The target is a BT4734-like N-terminal domain-containing protein from Prevotellaceae, possibly just one domain of it: MKDVTPAHFSLFAAGINKPSSQRPYKQGTLKDVYCWMNSMKMMKLTEQLRGIKDEKEQKLFKASFLPFATFSGTFAYRNQNGLLQHSGLLCFDFDHLGGNENLWKARHLLEQDRYFETMLMFTSPRGDGVKWVTHIDLSRGSHEKWYRAVRNYLLLTYGLEADSAPANVASACFLCWDANMVINPSFQLF

The starting design is a 65-residue minibinder: MWKELFEEVKKKFGGYKKANFYFALTEQAKGSLEALKKAVEEIHKAKTIDELYSVLFSYFPFLPP

The two are predicted to dock like this:
Amino acid sequence: MKDVTPAHFSLFAAGINKPSSQRPYKQGTLKDVYCWMNSMKMMKLTEQLRGIKDEKEQKLFKASFLPFATFSGTFAYRNQNGLLQHSGLLCFDFDHLGGNENLWKARHLLEQDRYFETMLMFTSPRGDGVKWVTHIDLSRGSHEKWYRAVRNYLLLTYGLEADSAPANVASACFLCWDANMVINPSFQLF
Amino acid sequence: MWKELFEEVKKKFGGYKKANFYFALTEQAKGSLEALKKAVEEIHKAKTIDELYSVLFSYFPFLPP
């Protein structure tokens, strides 16, 4: 434990459409995100977002009020050229899973996967998808190669099609509250 | 289905050990027949060992090098 340095990545203040969103608020670990997402403030923001009936207004609320992370690394600014150090994490986004039964089936399959360990998993802000974070060995391939490979693996194995956008290392992932959020136990102490 | 795809890969590579290994792994796949057809197509297109290795990583990254 004392010889393990937790993976670090960039955290961003709310307001993804603001020009200031190109610079991170700070760096953090999975434990920091877990604690932040479990806060009362995050719970109230998430509940408020999910209570919005109009889809356009709901998406605007998300873009305006939810903080976000670049799980795959630390950045000077949020684009590929701004990458300071890759964290060894990949974040996969499964949108529009077709209802609550399919959402929980997907979560179960991802959590039980034999080859790709779940580091963090939570239901997306709008409640219709899953965010799933795993780790990779960068000595075997680049971020993009690994993203494509794991995405193909999940499609082959489970029929789960992840969004292609996070193949970009600077892709942002909105943070929200999830009562059933999963974090790898080895990171709860860090 | 699986048998047809397996015989195609087997014929293409003959006694290639990894082809048999990959089909054993994919027999448990219940996900997407279309994705599997694409993976087999890419395997058939590979002309060198390096190309084959790259394709195998793209679909079965859990396998050791």
């Amino acid at each position: 434990m004392k010889d393990v340095t937790p993976a670090h990545f960039s955290l961003f203040a709310a307001g993804i459409n603001k020009p200031s969103s190109q610079r991170p608020y700070k760096q953090g670990t999975l434990k920091d995100v877990y604690c932040w997402m479990n806060s009362m403030k995050m719970m109230k923001l998430t509940e408020q977002l999910r209570g919005i009936k109009d889809e356009k207004e709901q998406k605007l609320f998300k873009a305006s009020f939810l903080p976000f992370a670049t799980f795959s690394g630390t950045f000077a600014y949020r684009n590929q050229n701004g990458l300071l150090q890759h964290s060894g994490l990949l974040c996969f986004d499964f949108d529009h899973l077709g209802g609550n039964e399919n959402l929980w089936k997907a979560r179960h399959l991802l959590e039980q996967d034999r080859y790709f360990e779940t580091m963090l998993m939570f239901t997306s802000p709008r409640g219709d998808g899953v965010k799933w974070v795993t780790h990779i060995d960068l000595s075997r391939g680049s971020h993009e190669k690994w993203y494509r490979a794991v995405r193909n693996y999940l499609l082959l194995t489970y029929g789960l099609e992840a969004d292609s956008a996070p193949a970009n290392v600077a892709s942002a992932c909105f943070l929200c509250w999830d009562a059933n959020m999963v974090i790898n136990p080895s990171f709860q102490l860090f | 289905m699986w048998k047809e795809l397996f015989e195609e890969v087997k014929k293409k590579f003959g006694g290639y050990k990894k082809a048999n290994f990959y089909f054993a792994l994919t027999e448990q796949a219940k996900g997407s027949l279309e994705a599997l057809k694409k993976a087999v197509e890419e395997i058939h297109k590979a002309k060198t060992i390096d190309e084959l290795y790259s394709v195998l990583f793209s679909y079965f990254p859990f396998l050791p090098p």

The site is mostly helical, running from the target's Arg140 to Tyr158, with Tyr115, Phe116 and Gly159 supplied by loops. The binder meets it with the loop leading into helix 3, the start of that helix, the end of helix 4 and the tail beyond. Throughout, residues numbered up to 65 are the binder's, and higher numbers are the target's. Every complex here is a computer model, so each binding outcome is a prediction rather than a measurement.

## Candidate 1

The changes are Phe57→Leu + Phe62→Pro + Pro65→Ile. Phe57, in helix 4, lies against the target's Arg140, Lys145, Trp146 and Ala149. In the tail, Phe62 meets Tyr115 and Tyr153, while Pro65 only grazes Arg140.

The candidate ranks lower than the starting design, and its model gives no reliable placement on the target. Losing both aromatic rings may be costly, but the changes cannot be judged separately.

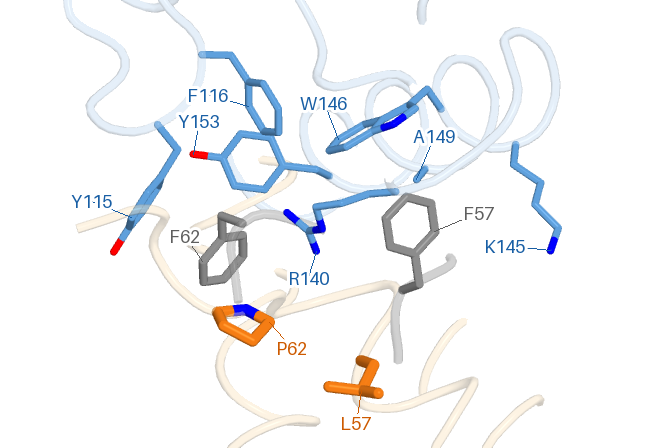
Phe57→Leu and Phe62→Pro are overlaid on the earlier pose, with old side chains gray, new ones orange and target residues, including Tyr115, Trp146 and Tyr153, blue. Throughout, dashed lines are the polar contacts of just the one model drawn; the discussion ignores those that don't recur across predictions.

## Candidate 2

Next comes Gly31→Tyr + Pro61→Tyr + Leu63→Ile, all in loops. Gly31 forms a backbone-to-backbone hydrogen bond with Leu156. Pro61 nestles among Phe116, Trp146, Ala149, Val150 and Tyr153, and its backbone, like that of Leu63, hydrogen-bonds to Arg140.

This ranks lower, with uncertain new contacts. Glycine and proline both shape a backbone in unusual ways, and tyrosine may substitute poorly for either.

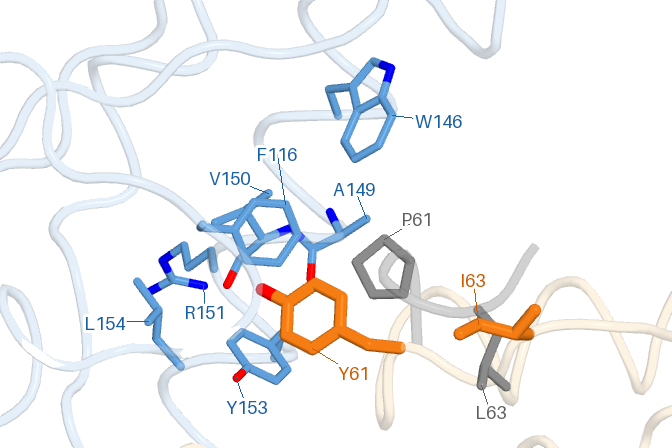
Pro61→Tyr and Leu63→Ile are superimposed on the earlier pose near Phe116, Trp146 and Tyr153.

## Candidate 3

Here the changes are Ala29→Ile + Phe57→Leu + Leu63→Tyr. Ala29, in a loop, has no consistent target contact. Phe57 covers the patch around Trp146, and the Leu63 backbone bonds to Arg140.

The starting design ranks higher, and the variant's position is unresolved. Phe57→Leu is shared with candidate 1, which makes it a suspect, though other changes accompany it both times.

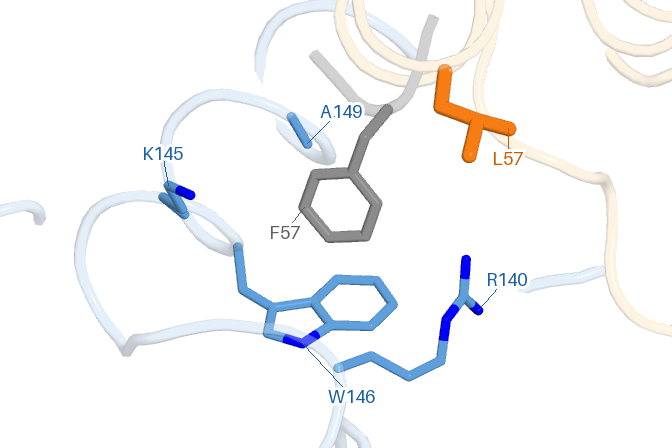
Phe57→Leu is placed on the earlier pose beside Arg140, Lys145, Trp146 and Ala149.

## Candidate 4

Phe60→Tyr adds a hydroxyl to the ring that rests on Leu156, just after helix 4.

This single change ranks lower and leaves the docking in doubt. A hydroxyl needs room and a hydrogen-bonding partner, and these surroundings may offer neither.

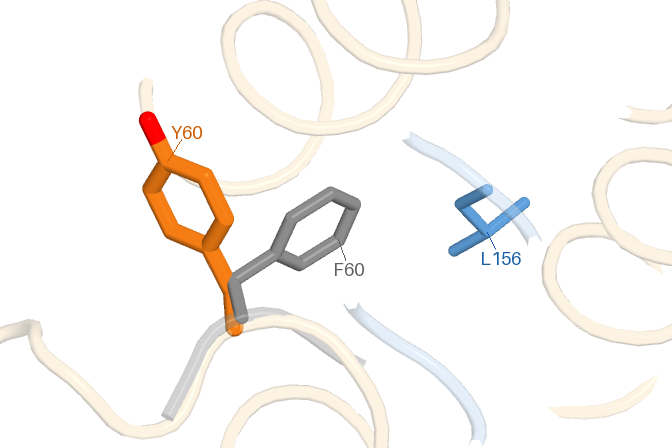
Phe60→Tyr is shown with the target's Leu156.

## Candidate 5

Consider Tyr59→Ala + Phe62→Tyr + Leu63→Met. Tyr59, in helix 4, leans on Asn152 and Leu156. Phe62 touches Tyr115 and Tyr153, and Leu63 offers its backbone to Arg140.

The combination ranks lower, without a dependable model of the interface. Trimming tyrosine to a methyl group could leave a gap, although the tail changes may contribute too.

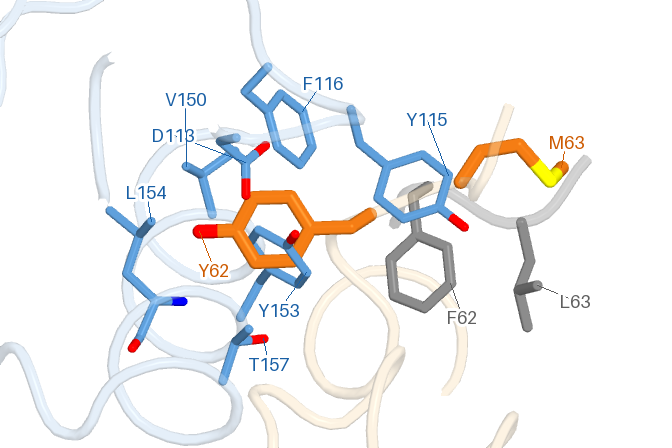
Leu63→Met and Phe62→Tyr are overlaid on the earlier pose near Tyr115, Phe116 and Tyr153.

## Candidate 6

Phe60→Leu exchanges the aromatic ring on Leu156 for a branched hydrophobic side chain.

It ranks lower, and no clear binding arrangement emerges. Together with candidate 4, this suggests that position 60 needs both the flat shape and the nonpolar character of phenylalanine.

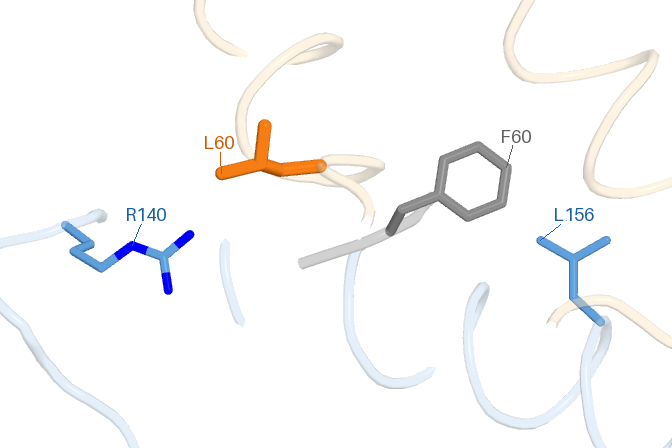
Phe60→Leu is set on the earlier pose with Arg140 and Leu156.

## Candidate 7

This candidate carries Phe57→Leu + Ser58→Asn + Phe62→Met. The two phenylalanines contact the Trp146 patch and the Tyr115 and Tyr153 pair, respectively. Ser58, in helix 4, hydrogen-bonds to Asn152 through its backbone.

The result ranks lower, with no trustworthy contacts to inspect. Asparagine could in principle keep a backbone bond, so the missing rings are the likelier explanation.

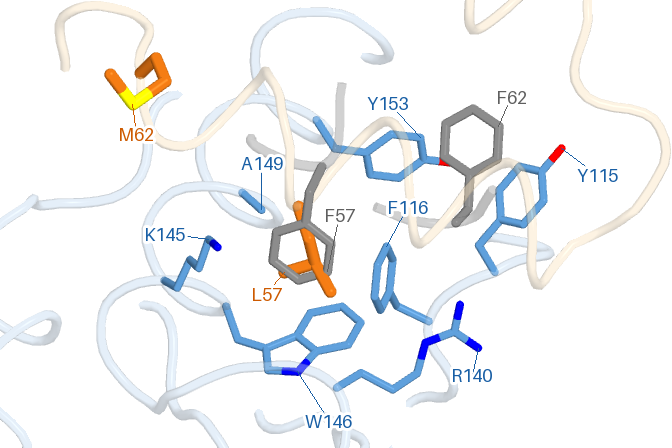
Phe57→Leu and Phe62→Met appear with Tyr115, Arg140, Trp146 and Tyr153.

## Candidate 8

Leu36→Val + Phe60→Val + Pro61→Ser shrinks the two hydrophobic side chains and frees the backbone at the proline. Leu36, in helix 3, and Phe60 both touch Leu156, while Pro61 sits among Phe116, Trp146 and their neighbors.

Ranking lower, the variant finds no definite position on the target. Reduced hydrophobic cover and a looser tail are both plausible causes.

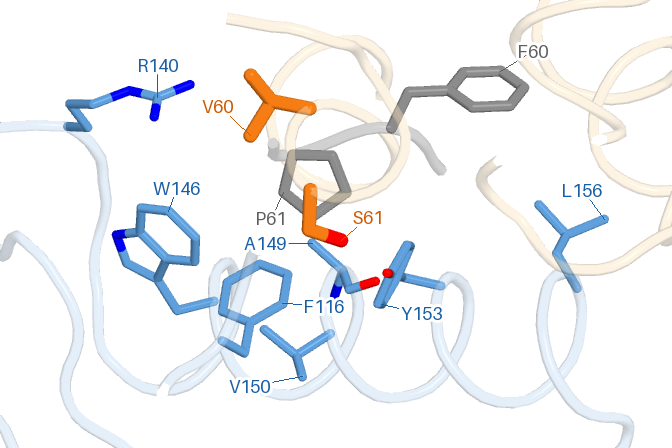
Pro61→Ser and Phe60→Val are superimposed on the earlier pose near Phe116, Trp146, Tyr153 and Leu156.

## Candidate 9

Ala35→Leu enlarges a side chain in helix 3 that touches the target's Leu155 and Leu156.

The candidate ranks far higher and becomes the running best. Leu35 keeps both contacts and also reaches Asn152. In the preceding loop, Ala29 now rests on Leu156, and Lys30 gains a backbone-to-backbone hydrogen bond with that residue. Leucine suits a helix and probably fills space that alanine leaves open, helping the loop settle. Because the change is made alone, it earns the credit, and the following candidates carry it.

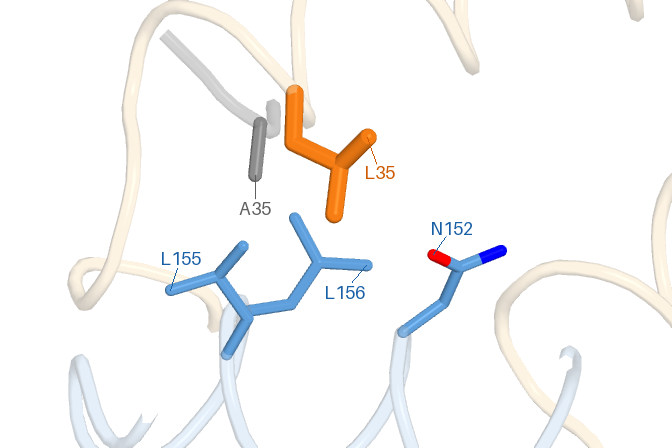
Ala35→Leu is shown against Asn152, Leu155 and Leu156.

## Candidate 10

The changes are Gly31→Asn + Tyr59→Met + Pro65→Asp. Gly31 bonds to the Leu156 backbone, Tyr59 lies on Asn152 and Leu156, and Pro65 now rests against Arg140.

This ranks far lower than the running best, and its placement is uncertain. An aspartate near Arg140 might seem attractive, but any benefit could be outweighed by crowding the glycine's loop or losing the tyrosine ring.

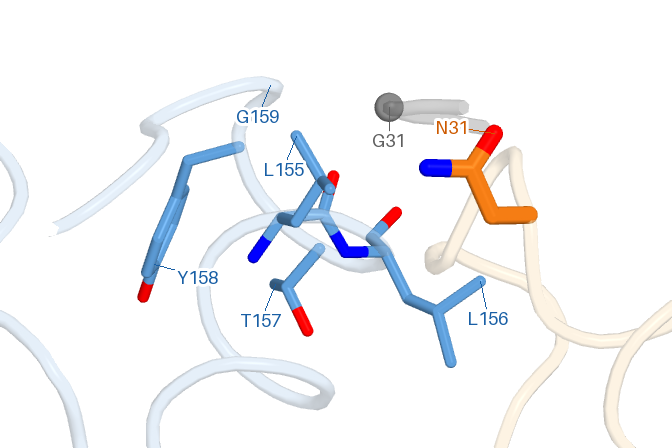
Gly31→Asn is overlaid on the earlier pose beside the stretch from Leu155 to Gly159.

## Candidate 11

Leu36→Thr + Leu63→Asn + Pro65→Thr makes each position more polar. Leu36 touches Leu156, the Leu63 backbone bonds to Arg140, and Pro65 lies against that same arginine.

The running best ranks far higher than this variant, whose interface cannot be modeled reliably. Threonine is a smaller, less helix-friendly partner for Leu156, but the tail changes could matter as much.

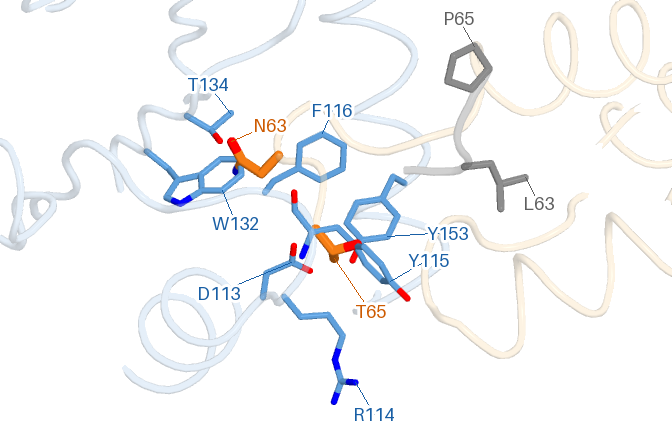
Leu63→Asn and Pro65→Thr are placed on the earlier pose near Arg114, Tyr115, Phe116 and Tyr153.

## Candidate 12

Phe62→Val changes only the tail residue that meets Tyr115 and Tyr153.

It ranks far lower, with no settled position on the target. Valine is hydrophobic but short, and probably cannot bridge the two tyrosines as a phenyl ring does. This makes the loss of Phe62 a more credible contributor to the results of candidates 1 and 7.

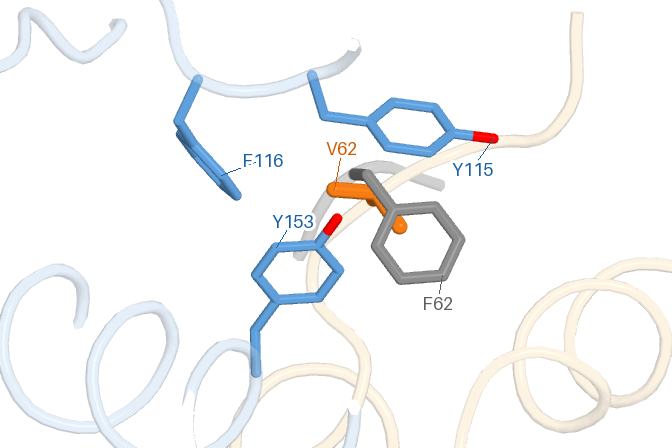
Phe62→Val is shown with Tyr115, Phe116 and Tyr153.

## Candidate 13

Now take Leu36→Val + Tyr59→Asn + Leu63→Ile. Leu36 and Tyr59 both contact Leu156, with Tyr59 also touching Asn152, and the Leu63 backbone bonds to Arg140.

The set ranks far lower, and its contacts are unclear. Shortening both partners of Leu156 may undo the packing there, though no single change can be blamed.

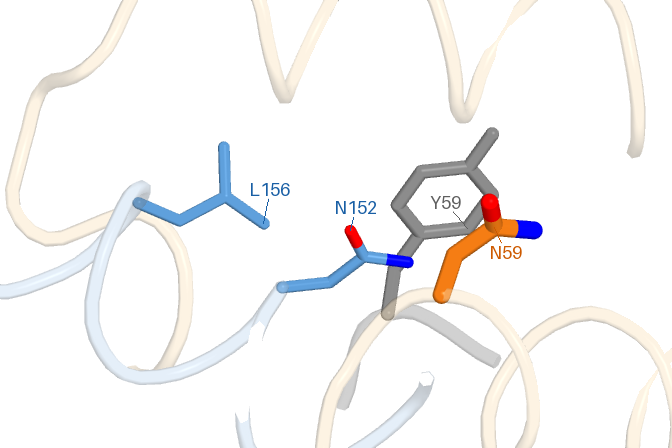
Tyr59→Asn is superimposed on the earlier pose beside Asn152 and Leu156.

## Candidate 14

Phe57→Gln puts a polar amide in place of the ring lying on Arg140, Lys145, Trp146 and Ala149.

On its own, this change ranks far lower and gives no convincing complex. Despite its charged residues, the patch seems to prefer a ring, which can lie against tryptophan and the hydrocarbon parts of arginine and lysine. The earlier candidates with Leu57 fit that reading.

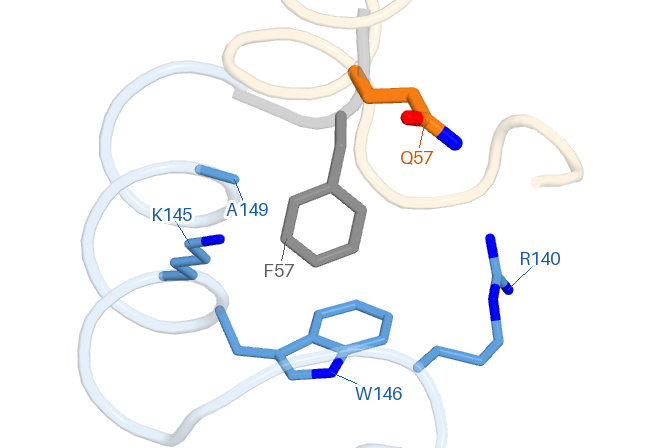
Phe57→Gln appears among Arg140, Lys145, Trp146 and Ala149.

## Candidate 15

Tyr59→Trp enlarges the aromatic side chain that contacts Asn152 and Leu156.

The variant ranks far lower, and where it would sit is unresolved. The indole may be too bulky, or may miss the tyrosine hydroxyl. Candidates with alanine, methionine or asparagine here also rank lower, albeit with other changes, so the position appears to need a particular fit.

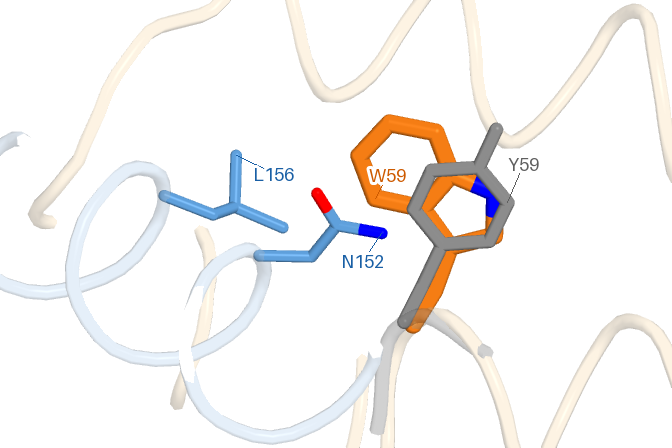
Tyr59→Trp is shown with Asn152 and Leu156.

## Candidate 16

Ala29→Leu + Pro61→Phe + Phe62→Trp adds bulk at each position. Ala29 rests on Leu156. Pro61 contacts Phe116, Trp146, Ala149 and Tyr153, with a backbone bond to Arg140, and Phe62 meets Tyr115 and Tyr153.

This ranks far lower, without a credible docking. Crowding is a reasonable guess, and the tail also loses proline's rigidity. Extra hydrophobic bulk is evidently no general recipe.

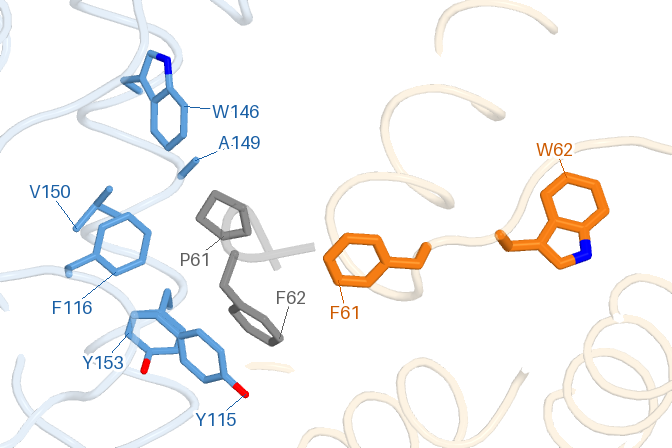
Pro61→Phe and Phe62→Trp are overlaid on the earlier pose near Tyr115, Phe116, Trp146 and Tyr153.

## Candidate 17

Ala29→Glu replaces the loop methyl group that touches Leu156 with a longer, charged side chain.

The change ranks far lower and leaves the interface undefined. A carboxylate is a poor neighbor for leucine. Size may matter too, since the combinations containing Ile29 or Leu29 also rank lower.

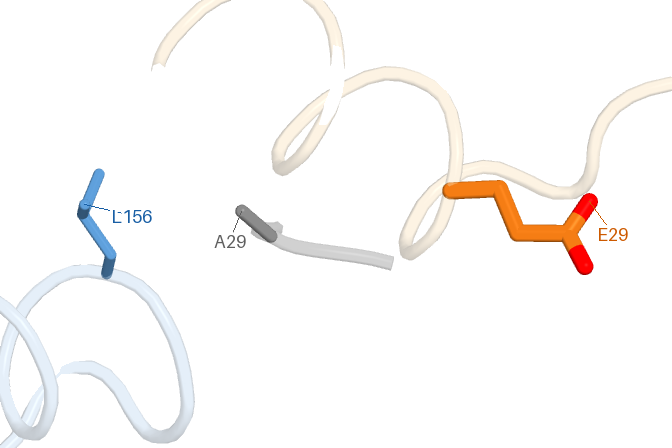
Ala29→Glu is set on the earlier pose next to Leu156.

## Candidate 18

The changes are Lys17→Pro + Thr26→Ile + Ser58→Asp. Lys17 and Thr26, both in helix 2, make no lasting contact with the target. Ser58 hydrogen-bonds to Asn152 through its backbone.

The candidate ranks far higher and becomes the running best, with all three changes kept. Pro17 and Ile26 still lack steady target contacts, and Asp58 retains the backbone bond. Elsewhere, Phe21 comes to rest on Tyr115, and Phe60 reaches Tyr153 while Pro61 leaves it. Pro61 and Leu63 lose their backbone bonds to Arg140, and Leu63 lies against the arginine instead.

The contacts at the changed positions do not explain the gain. Pro17 and Ile26 might stabilize or reposition helix 2, and Asp58 might complement the nearby positive charges of Lys145 and Arg148, although no salt bridge is seen. None is tested alone, so the credit belongs to the set.

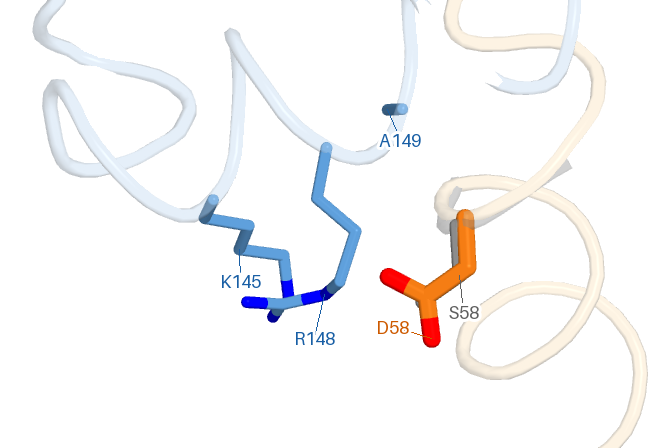
Ser58→Asp is shown with Lys145, Arg148 and Ala149.

## The overall best

Candidate 18 is the overall best, carrying Lys17→Pro + Thr26→Ile + Ala35→Leu + Ser58→Asp. It ranks far higher than the starting design, and its interface is predicted with confidence.

Its sequence is: MWKELFEEVKKKFGGYPKANFYFALIEQAKGSLELLKKAVEEIHKAKTIDELYSVLFDYFPFLPP

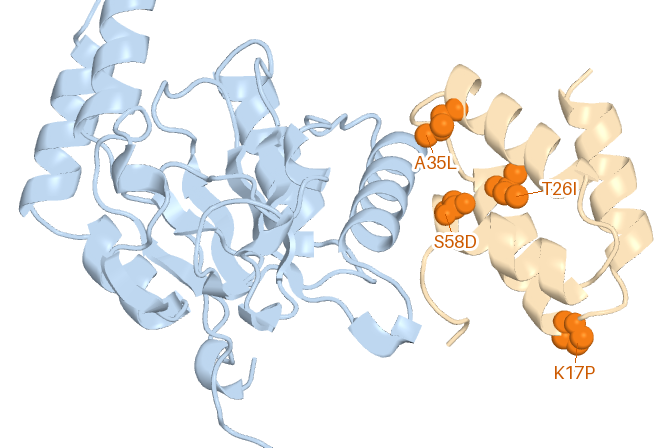
The whole final complex shows the target in pale blue and the binder in pale orange, with side chains that differ from the start as orange spheres.

## What this target wants

The predictions favor close hydrophobic packing around the target's Leu155 and Leu156. The binder's Leu35 is the clearest gain, joined on Leu156 by Ala29, Leu36, Tyr59 and Phe60. The adjoining loop adds backbone hydrogen bonds from Lys30 and Gly31, and Ser32 touches Leu155. A small, uncharged residue appears best at 29. Keeping Gly31 and Leu36 is also favored, though they are changed only in combinations.

Across the rest of the site, the models favor rings of the right size: Phe57 on the Arg140 and Trp146 patch, Tyr59 at Asn152, Phe60 at Tyr153 and Leu156, and Phe62 among Tyr115, Phe116 and Tyr153. Each ranks higher than every single replacement tried. Compact Pro61 fits against Phe116, Trp146, Ala149 and Val150, with Phe21 and Leu63 extending the contact to Tyr115 and Arg140. Asp58, Pro17 and Ile26 are supported only as a group.

The predictions weigh against charge at 29, a polar side chain at 57, a shortened one at 62, and even conservative swaps such as tryptophan at 59 or tyrosine or leucine at 60. They favor added bulk where a small side chain seems to leave hydrophobic space unfilled, as at 35, with the existing aromatic contacts preserved.